A phenylalanine at the edge of a run of strands is the landmark of this site on a bacterial tail protein. In the starting model, a 63-residue, three-helix minibinder gathers around that ring, with its first helix beside a neighbouring loop and its third lying across the strands.

Target sequence: MEIKTLEDAIGDILNKIEEKLAEAKQDGGKIEDVKTLIIGMKTSQKPATPAIWVMTGETIIDTTTTLTMWERWSMEIVIIGVIYNSEDAKEGFKEANILTARAKNILLADRTLGFGHGTFFQDIKSKRFDGNNPYFKNGNYYSAAFTLTTVFTVRE

Starting binder: PSEETLEKIYKKTAEVVEEAKKLEEKDYEKVGKEYQKFAKELGVKVDLKTFVKVLIVMLYITS

Modelled complex:
């Protein structure tokens, strides 16, 4: 069984998410029209739309064991999709929701997130979708957000 | 939400983004709380932490 520290687990999960979304961004993928994929909150340039941000949310310890020092953690992953539409607000709203839902579905297609069964990674699951409320529109930019929960084990 | 509610929400969102351009990141949660209160009075549920993340994204996109 693979043994991971907390920092390695977080890094591996974020890298895998980036890999899966980047793969789906290639020609013929479900999000091939995405121009910018960003992991984290900062970028050095104004990103081109359609864009997908992946951020972390609340990261908490769920359980520990006293004999083996194993810890089970959950970490929120927030996916934010942003599109530009100058023609129709209803279409802009719809496009942002569809893009963000596609990103969510890409990650949930494999509940092991590609790590496989019996590894440090236990599950990825939906927590909340913020697309059916128009959280955020600014000018001709439309966004939607999806929150997922990852569950994994570490040993310090 | 009604078309009138959506227009009010969209207008408020644009105002918040412009205000946030003049603020530091540490102040975004306060602005988000005010937005959340505004939206709640119009019957729109807003998750504060998600909104702050979306606000940051919109600042980068529209900067």
């Amino acid at each position: 069984m693979e043994i991971k520290t907390l920092e390695d687990a977080i890094g591996d999960i974020l890298n895998k998410i980036e890999e899966k979304l980047a793969e789906a961004k290639q020609d013929g993928g479900k999000i091939e029209d995405v121009k910018t994929l960003i992991i984290g909150m900062k970028t050095s340039q104004k990103p081109a739309t359609p864009a997908i941000w992946v951020m972390t949310g609340e990261t908490i310890i769920d359980t520990t064991t006293t004999l083996t020092m194993w810890e089970r953690w959950s970490m929120e992953i927030v996916i934010i999709g942003v599109i530009y539409n100058s023609e129709d607000a209803k279409e802009g709203f719809k496009e942002a929701n569809i893009l963000t839902a596609r990103a969510k579905n890409i990650l949930l297609a494999d509940r092991t997130l590609g790590f496989g069964h019996g590894t440090f990674f236990q599950d990825i699951k939906s927590k909340r979708f913020d697309g059916n409320n128009p959280y955020f529109k600014n000018g001709n930019y439309y966004s939607a957000a999806f929150t997922l929960t990852t569950v994994f084990t570490v040993r310090e | 939400p009604s078309e009138e509610t959506l227009e009010k929400i969209y207008k408020k969102t644009a105002e918040v983004v412009e205000e946030a351009k003049k603020l530091e990141e540490k102040d975004y949660e306060k602005v988000g709380k005010e937005y959340q209160k505004f939206a709640k009075e119009l019957g729109v549920k807003v998750d504060l932490k998600t909104f702050v993340k979306v606000l940051i994204v919109m600042l980068y996109i529209t900067s």

Every structure and binding effect here is a computational prediction, and none has been measured. Each trial makes one swap in the baseline, the best design so far.

## Trial 1: position 58

Q: How would you describe the impact of p.Met58Ile on binding?

A: Negligible, most likely. On the binder's third helix, methionine reaches the target's Phe136, Tyr141, Tyr142 and Ser143, while the shorter isoleucine meets Asn138. New contacts elsewhere, including binder Thr50 against that same Phe136, may compensate. Methionine stays.

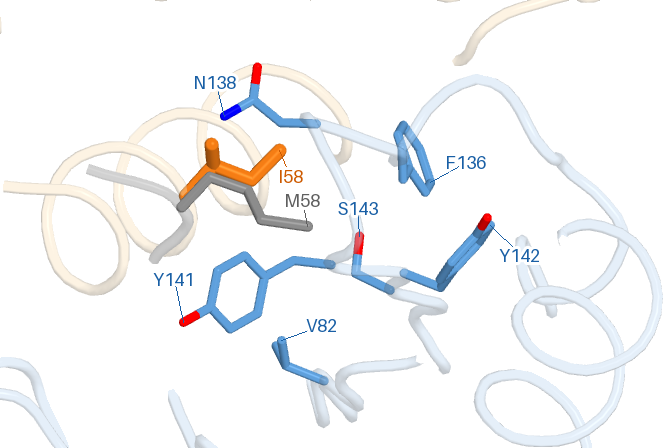
The p.Met58Ile swap near Phe136, Asn138 and Tyr141, with the old side chain gray, the new one orange and target residues blue. Here and below, any dashes link polar atoms that lie close in one sampled model; the text goes by what most predictions agree on, which may be fewer bonds.

## Trial 2: position 50

Q: Does p.Thr50Ile impair binding to the target?

A: No, it is predicted to improve binding. This third-helix threonine hydrogen-bonds to the target's Arg128 and touches Tyr135. Isoleucine settles against target Val78 and Phe136 instead, and covering those greasy side chains probably outweighs the lost bond. Ile50 joins the baseline.

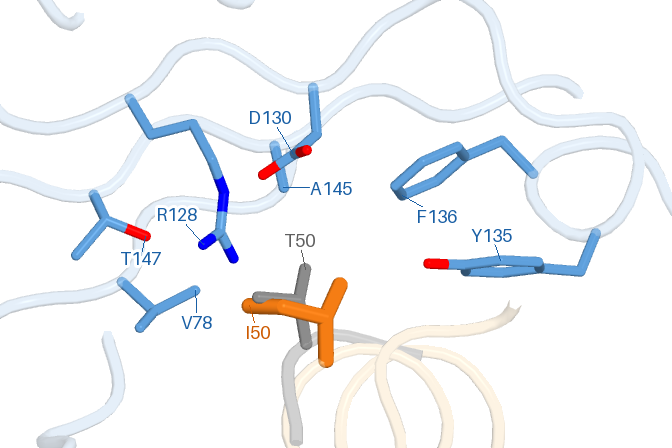
The p.Thr50Ile swap among target Val78, Arg128, Tyr135 and Phe136.

## Trial 3: position 60

Q: Which bin does p.Tyr60Gln belong in: stronger binder, weaker binder, or no change?

A: No change is predicted. Near the end of the third helix, tyrosine lies along the target's Met41, Lys42 and Thr43. Glutamine keeps Lys42 and finds target Trp53, suggesting the ring is dispensable. The baseline stands.

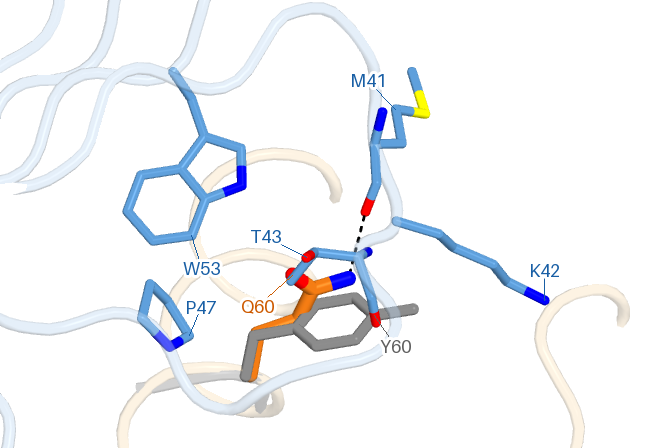
The p.Tyr60Gln swap beside target Met41, Lys42, Thr43 and Trp53.

## Trial 4: position 57

Q: What is your best estimate: does p.Val57Glu strengthen, weaken or preserve binding?

A: It weakens binding, by this estimate. From the third helix, valine nestles among the target's Trp53, Ile80 and Val82. Glutamate touches target Trp53 and Met55 but loses the other two, and the binder moves. A charge probably sits poorly on so hydrophobic a patch, and valine stays.

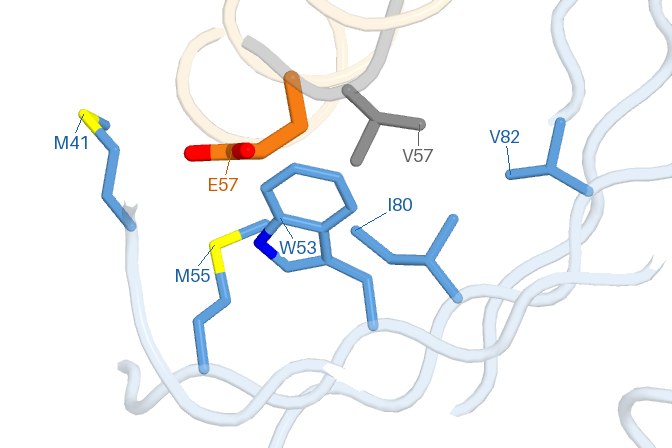
The p.Val57Glu swap with target Trp53, Met55, Ile80 and Val82.

## Trial 5: position 53

Q: Would you label p.Lys53Gln beneficial, detrimental, or neutral?

A: Detrimental, in the model. This third-helix lysine rests against the target's Met55 and Val78. Glutamine keeps both and adds a hydrogen bond to the backbone of target Thr56, so local contacts don't explain the decline. Farther away, the first helix leaves target Pro134. The swap is dropped.

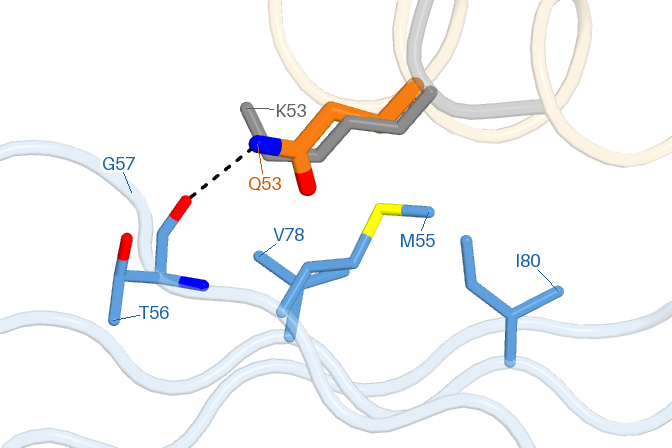
The p.Lys53Gln swap near target Met55, Thr56 and Val78.

## Trial 6: position 60

Q: Is p.Tyr60Glu a neutral change as far as binding goes?

A: Yes, it is computed to be neutral. Glutamate exchanges tyrosine's contacts with target Met41, Lys42 and Thr43 for Trp53. Position 60 may be exposed enough to keep a charge in water. The baseline is unchanged.

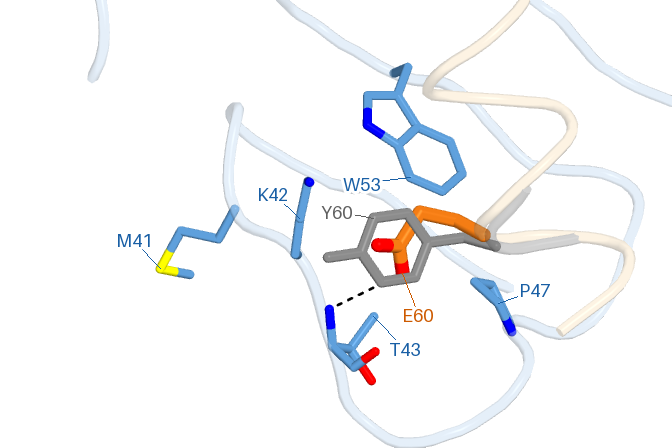
The p.Tyr60Glu swap beside target Met41, Lys42, Thr43 and Trp53.

## Trial 7: position 63

Q: What impact does p.Ser63Ala have on binding?

A: A negligible one, most likely. The binder's last residue only grazes the target's Lys46, with or without its hydroxyl, so there seems little to gain or lose. Serine remains.

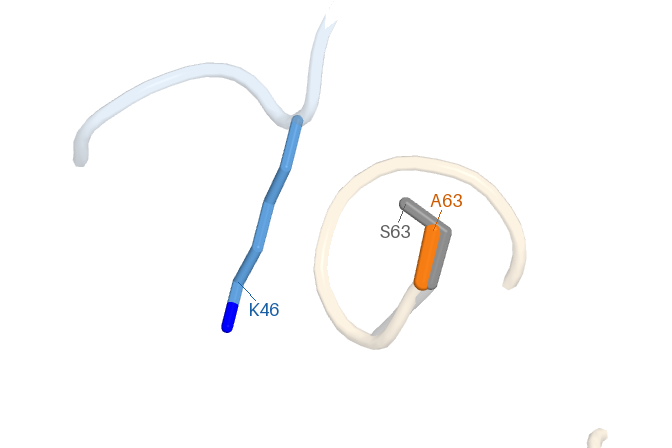
The p.Ser63Ala swap next to target Lys46.

## Trial 8: position 53

Q: Does p.Lys53Asp impair binding?

A: Yes, impaired binding is predicted. Aspartate keeps lysine's contact with target Met55 but loses Val78, and the binder repositions, its first helix leaving target Pro134. Since glutamine also fares worse, lysine's length or positive charge may matter. Lysine is kept.

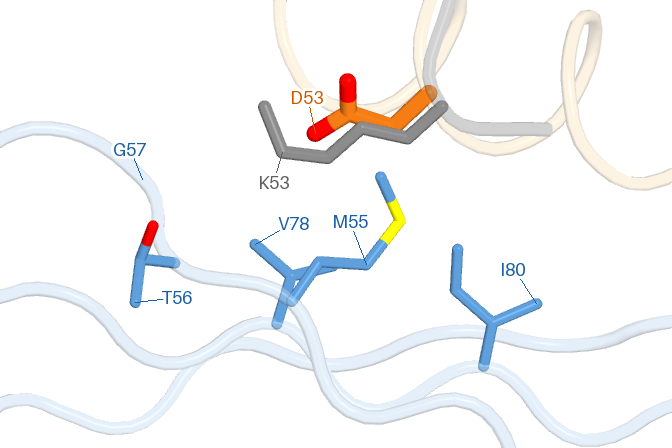
The p.Lys53Asp swap near target Met55 and Val78.

## Trial 9: position 60

Q: Does p.Tyr60Thr make a stronger binder, a weaker binder, or no change?

A: No change is expected. Threonine keeps target Thr43 and trades Met41 and Lys42 for Pro47 and Trp53, while binder Ile61 slips off target Val82. The exchange appears even, and the baseline holds.

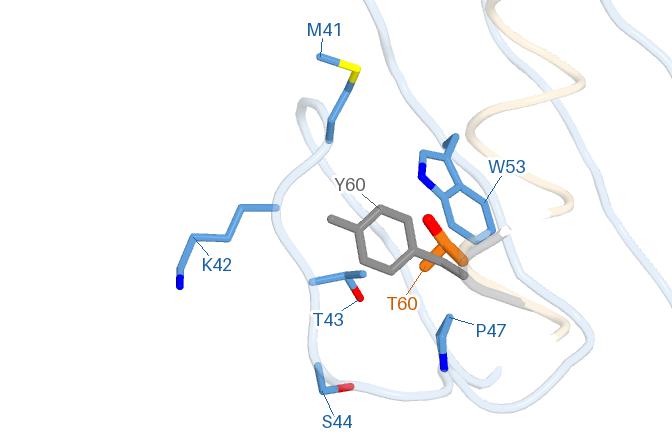
The p.Tyr60Thr swap among target Met41, Thr43, Pro47 and Trp53.

## Trial 10: position 10

Q: By your best estimate, does p.Tyr10Arg strengthen, weaken or preserve binding?

A: Weakens it, by this estimate. On the first helix, tyrosine leans on the target's Pro134 and Lys137, which arginine merely brushes. The flexible, positive side chain probably fits less snugly and may be unwelcome beside a lysine. Tyrosine stays.

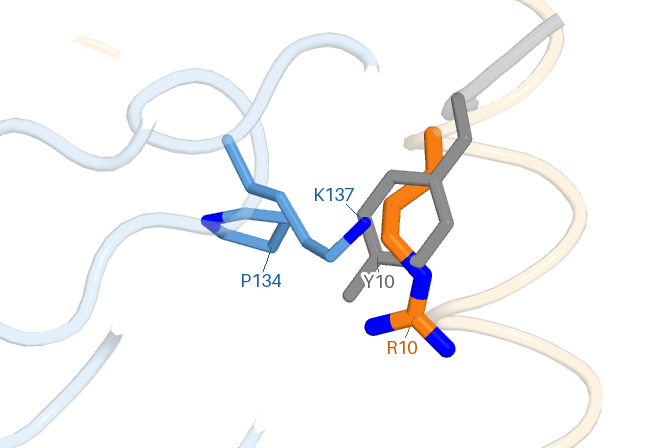
The p.Tyr10Arg swap facing target Pro134 and Lys137.

## Trial 11: position 13

Q: Which label fits p.Thr13Tyr: beneficial, detrimental, or neutral?

A: Detrimental, as modelled. This first-helix threonine only skims the target's Tyr135, Lys137 and Asn138. Tyrosine presses against target Phe136 and Lys137, but binder Ile50 loses Phe136, and binder Ile9 and Val44 lose Pro134. The rigid ring may disrupt more than it adds, and is not kept.

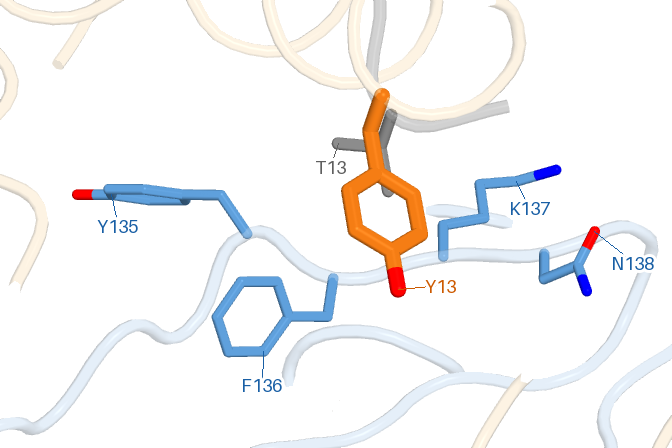
The p.Thr13Tyr swap near target Phe136 and Lys137, with the old binder overlaid on the new pose.

## Trial 12: position 6

Q: Is p.Leu6Asn neutral for binding?

A: Yes, according to the prediction. Early in the first helix, leucine touches the target's Pro134, which the polar asparagine hardly reaches. That contact seems to contribute little in this arrangement. Leucine remains.

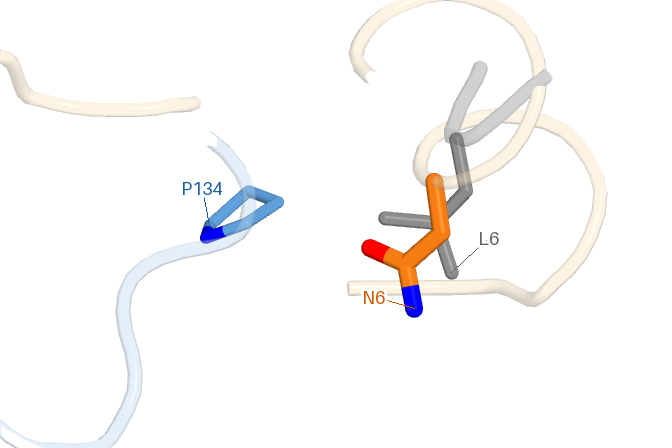
The p.Leu6Asn swap beside target Pro134.

## Trial 13: position 56

Q: How would you describe the effect of p.Ile56Ala on binding?

A: Negative, most likely. Isoleucine on the third helix covers the target's Met41 and Met55, whereas alanine only just reaches Met41. These flexible, nonpolar methionines apparently need a larger partner, so isoleucine stays.

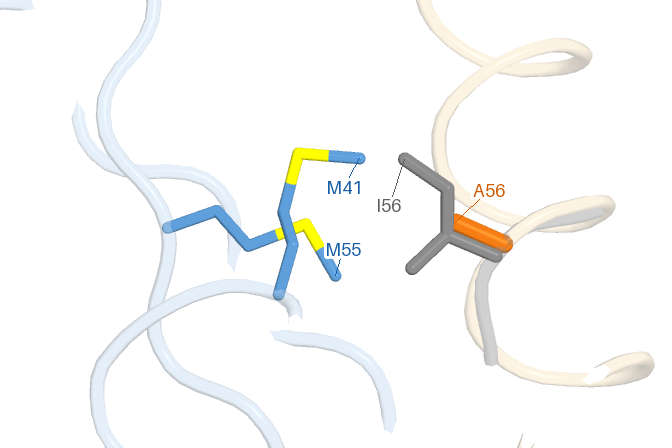
The p.Ile56Ala swap against target Met41 and Met55.

## Trial 14: position 50

Q: Does p.Ile50Asn impair binding?

A: Yes, and the predicted loss is large. Asparagine gives up the target's Val78 and Phe136 for hydrogen bonds to Asp130 and Thr147, and binder Val57 loses target Ile80. As with threonine, polar bonds seem a poor substitute for hydrophobic contact here. Ile50 is retained.

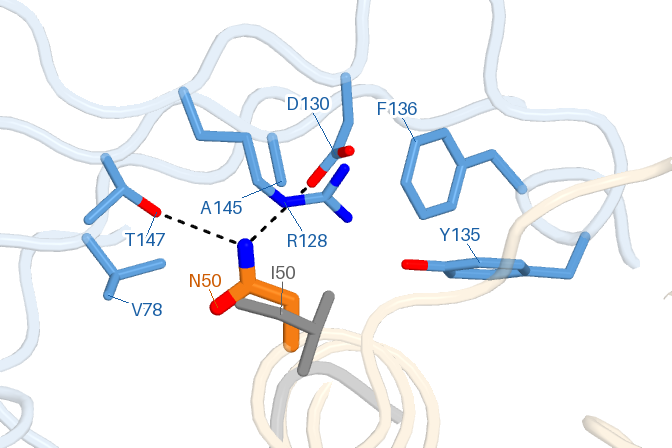
The p.Ile50Asn swap among target Val78, Asp130, Phe136 and Thr147.

## Trial 15: position 60

Q: Where does p.Tyr60Ala fall: stronger binder, weaker binder, or no change?

A: Stronger binder, by prediction. Alanine leaves target Met41, Lys42 and Thr43 and tucks against Pro47 and Trp53. Threonine reaches that pair too without benefit, so contacts alone don't explain the gain. Alanine's small size and preference for helices may help. Ala60 enters the baseline.

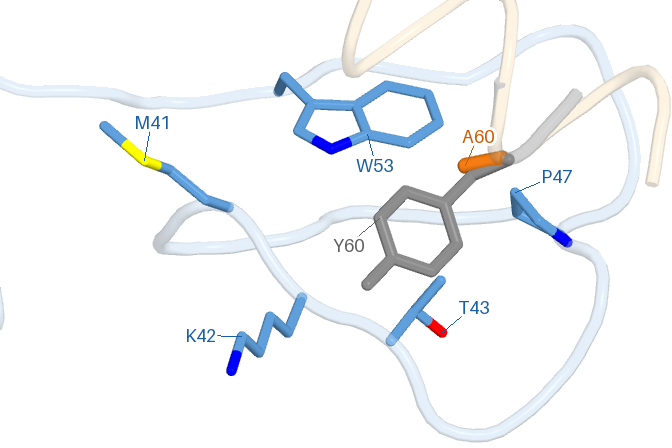
The p.Tyr60Ala swap among target Met41, Thr43, Pro47 and Trp53.

## Trial 16: position 13

Q: Would you estimate that p.Thr13Gln strengthens, weakens or preserves binding?

A: Preserves it, by this estimate. Where threonine makes only glancing contact, glutamine hydrogen-bonds to the backbone of target Tyr135 and Lys137 and touches Phe136. The binder also resettles, trading target Pro134 for Lys90 and Phe93. Glutamine may be easier to accommodate than tyrosine, but brings no net gain, so threonine stays.

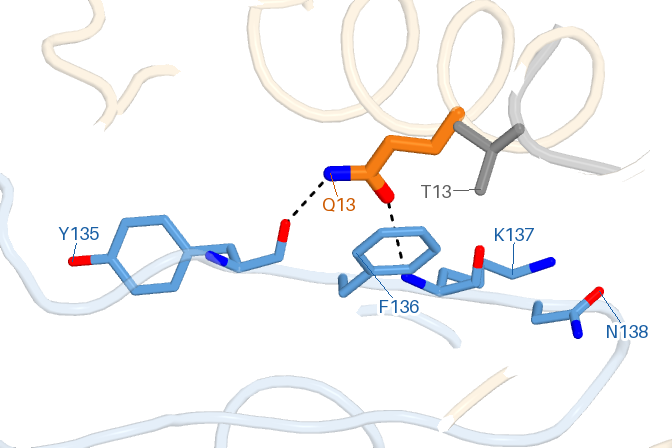
The p.Thr13Gln swap beside target Tyr135, Phe136 and Lys137.

## Trial 17: position 45

Q: Is p.Lys45Glu best labelled beneficial, detrimental, or neutral?

A: Beneficial, in the model. In the loop before the third helix, lysine scarcely meets the target's Asn133 and Tyr135, while glutamate lies against Phe129. The binder shifts, and its first helix leaves target Pro134 for Phe93 and Tyr135. Similar moves accompany neutral and harmful swaps, so the cause of the gain is uncertain. Glu45 is carried forward.

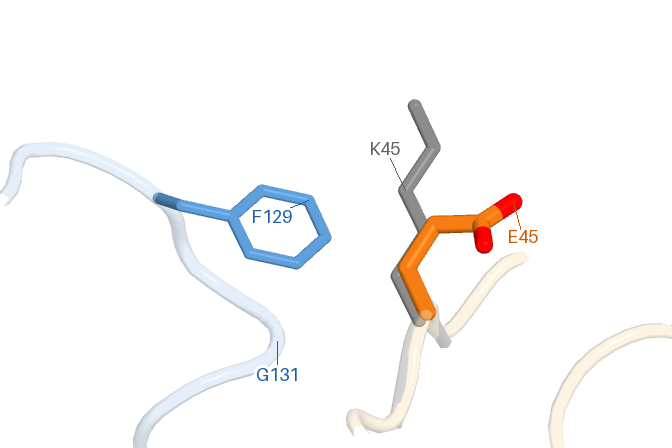
The p.Lys45Glu swap near target Phe129 and Gly131, with the old binder overlaid on the new pose.

## Trial 18: position 10

Q: Is p.Tyr10Phe a neutral change for binding?

A: No, it is predicted to be detrimental. Tyrosine now sits among the target's Ala89, Phe93, Tyr135, Phe136, Lys137 and Tyr142. Phenylalanine keeps all but Ala89, and binder Met58 loses target Val82. With arginine also worse, the position seems to need both ring and hydroxyl. Tyrosine is kept.

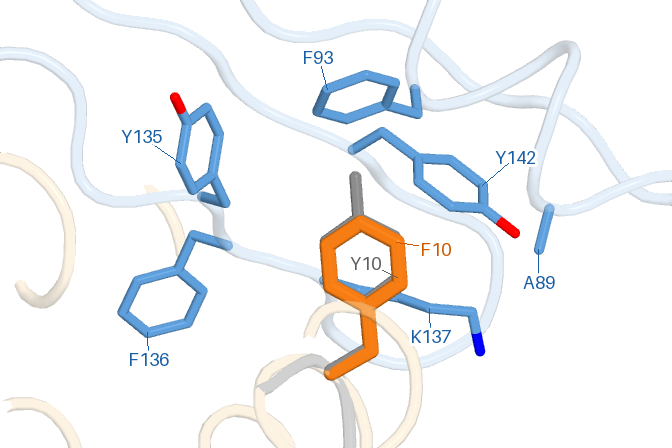
The p.Tyr10Phe swap among target Ala89, Phe93, Tyr135 and Tyr142.

## Trial 19: position 58

Q: How would you rate the impact of p.Met58Asp on binding?

A: Strongly negative, most likely. Methionine now fills a pocket formed by the target's Val82, Phe136 to Asn138, and Tyr141 to Ser143. Aspartate keeps Phe136 and Asn138 and hydrogen-bonds to Ser143, but loses the rest. Isoleucine was tolerated earlier, so burying a charge is the likelier problem than shortness alone. Methionine stays.

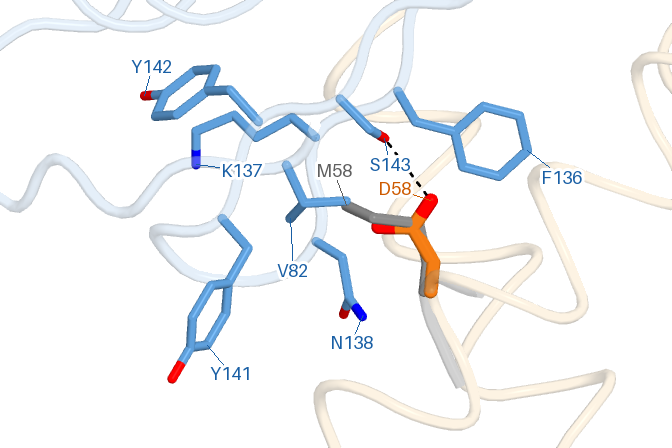
The p.Met58Asp swap with target Val82, Phe136, Asn138, Tyr141 and Ser143.

## What this target wants

The best design combines p.Thr50Ile, p.Tyr60Ala and p.Lys45Glu. It is predicted to bind far better than the start, with a confidently modelled interface.

Final binder: PSEETLEKIYKKTAEVVEEAKKLEEKDYEKVGKEYQKFAKELGVEVDLKIFVKVLIVMLAITS

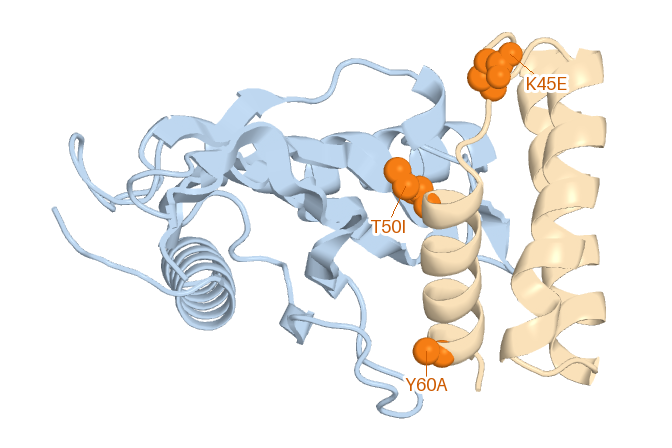
The final complex, with the target pale blue, the binder pale orange and side chains that differ from the start as orange spheres.

The predictions favor a largely hydrophobic third helix. Binder Phe51, Val54, Leu55 and Met58 surround the target's Phe136, while binder Val57 and Ile61 cover target Trp53; of these, only 57 and 58 were varied. Position 56 prefers nonpolar bulk toward target Met41. Position 50 does best with isoleucine, which first meets target Val78 and Phe136 and ends up against Asn132 and Pro134.

Around that core, the models favor binder Tyr10 with its hydroxyl, lysine at 53, a small alanine at 60 and glutamate at 45. Positions 6 and 63 tolerate the swaps tried, although Leu6 was tested before it moved against target Phe93.

The predictions argue against acidic residues at 53, 57 and 58, polar ones at 50, arginine at 10 and a bulky ring at 13. Above all, they favor keeping the hydrophobic surface covered: none of the swaps that gives its side chain a new hydrogen bond improves predicted binding.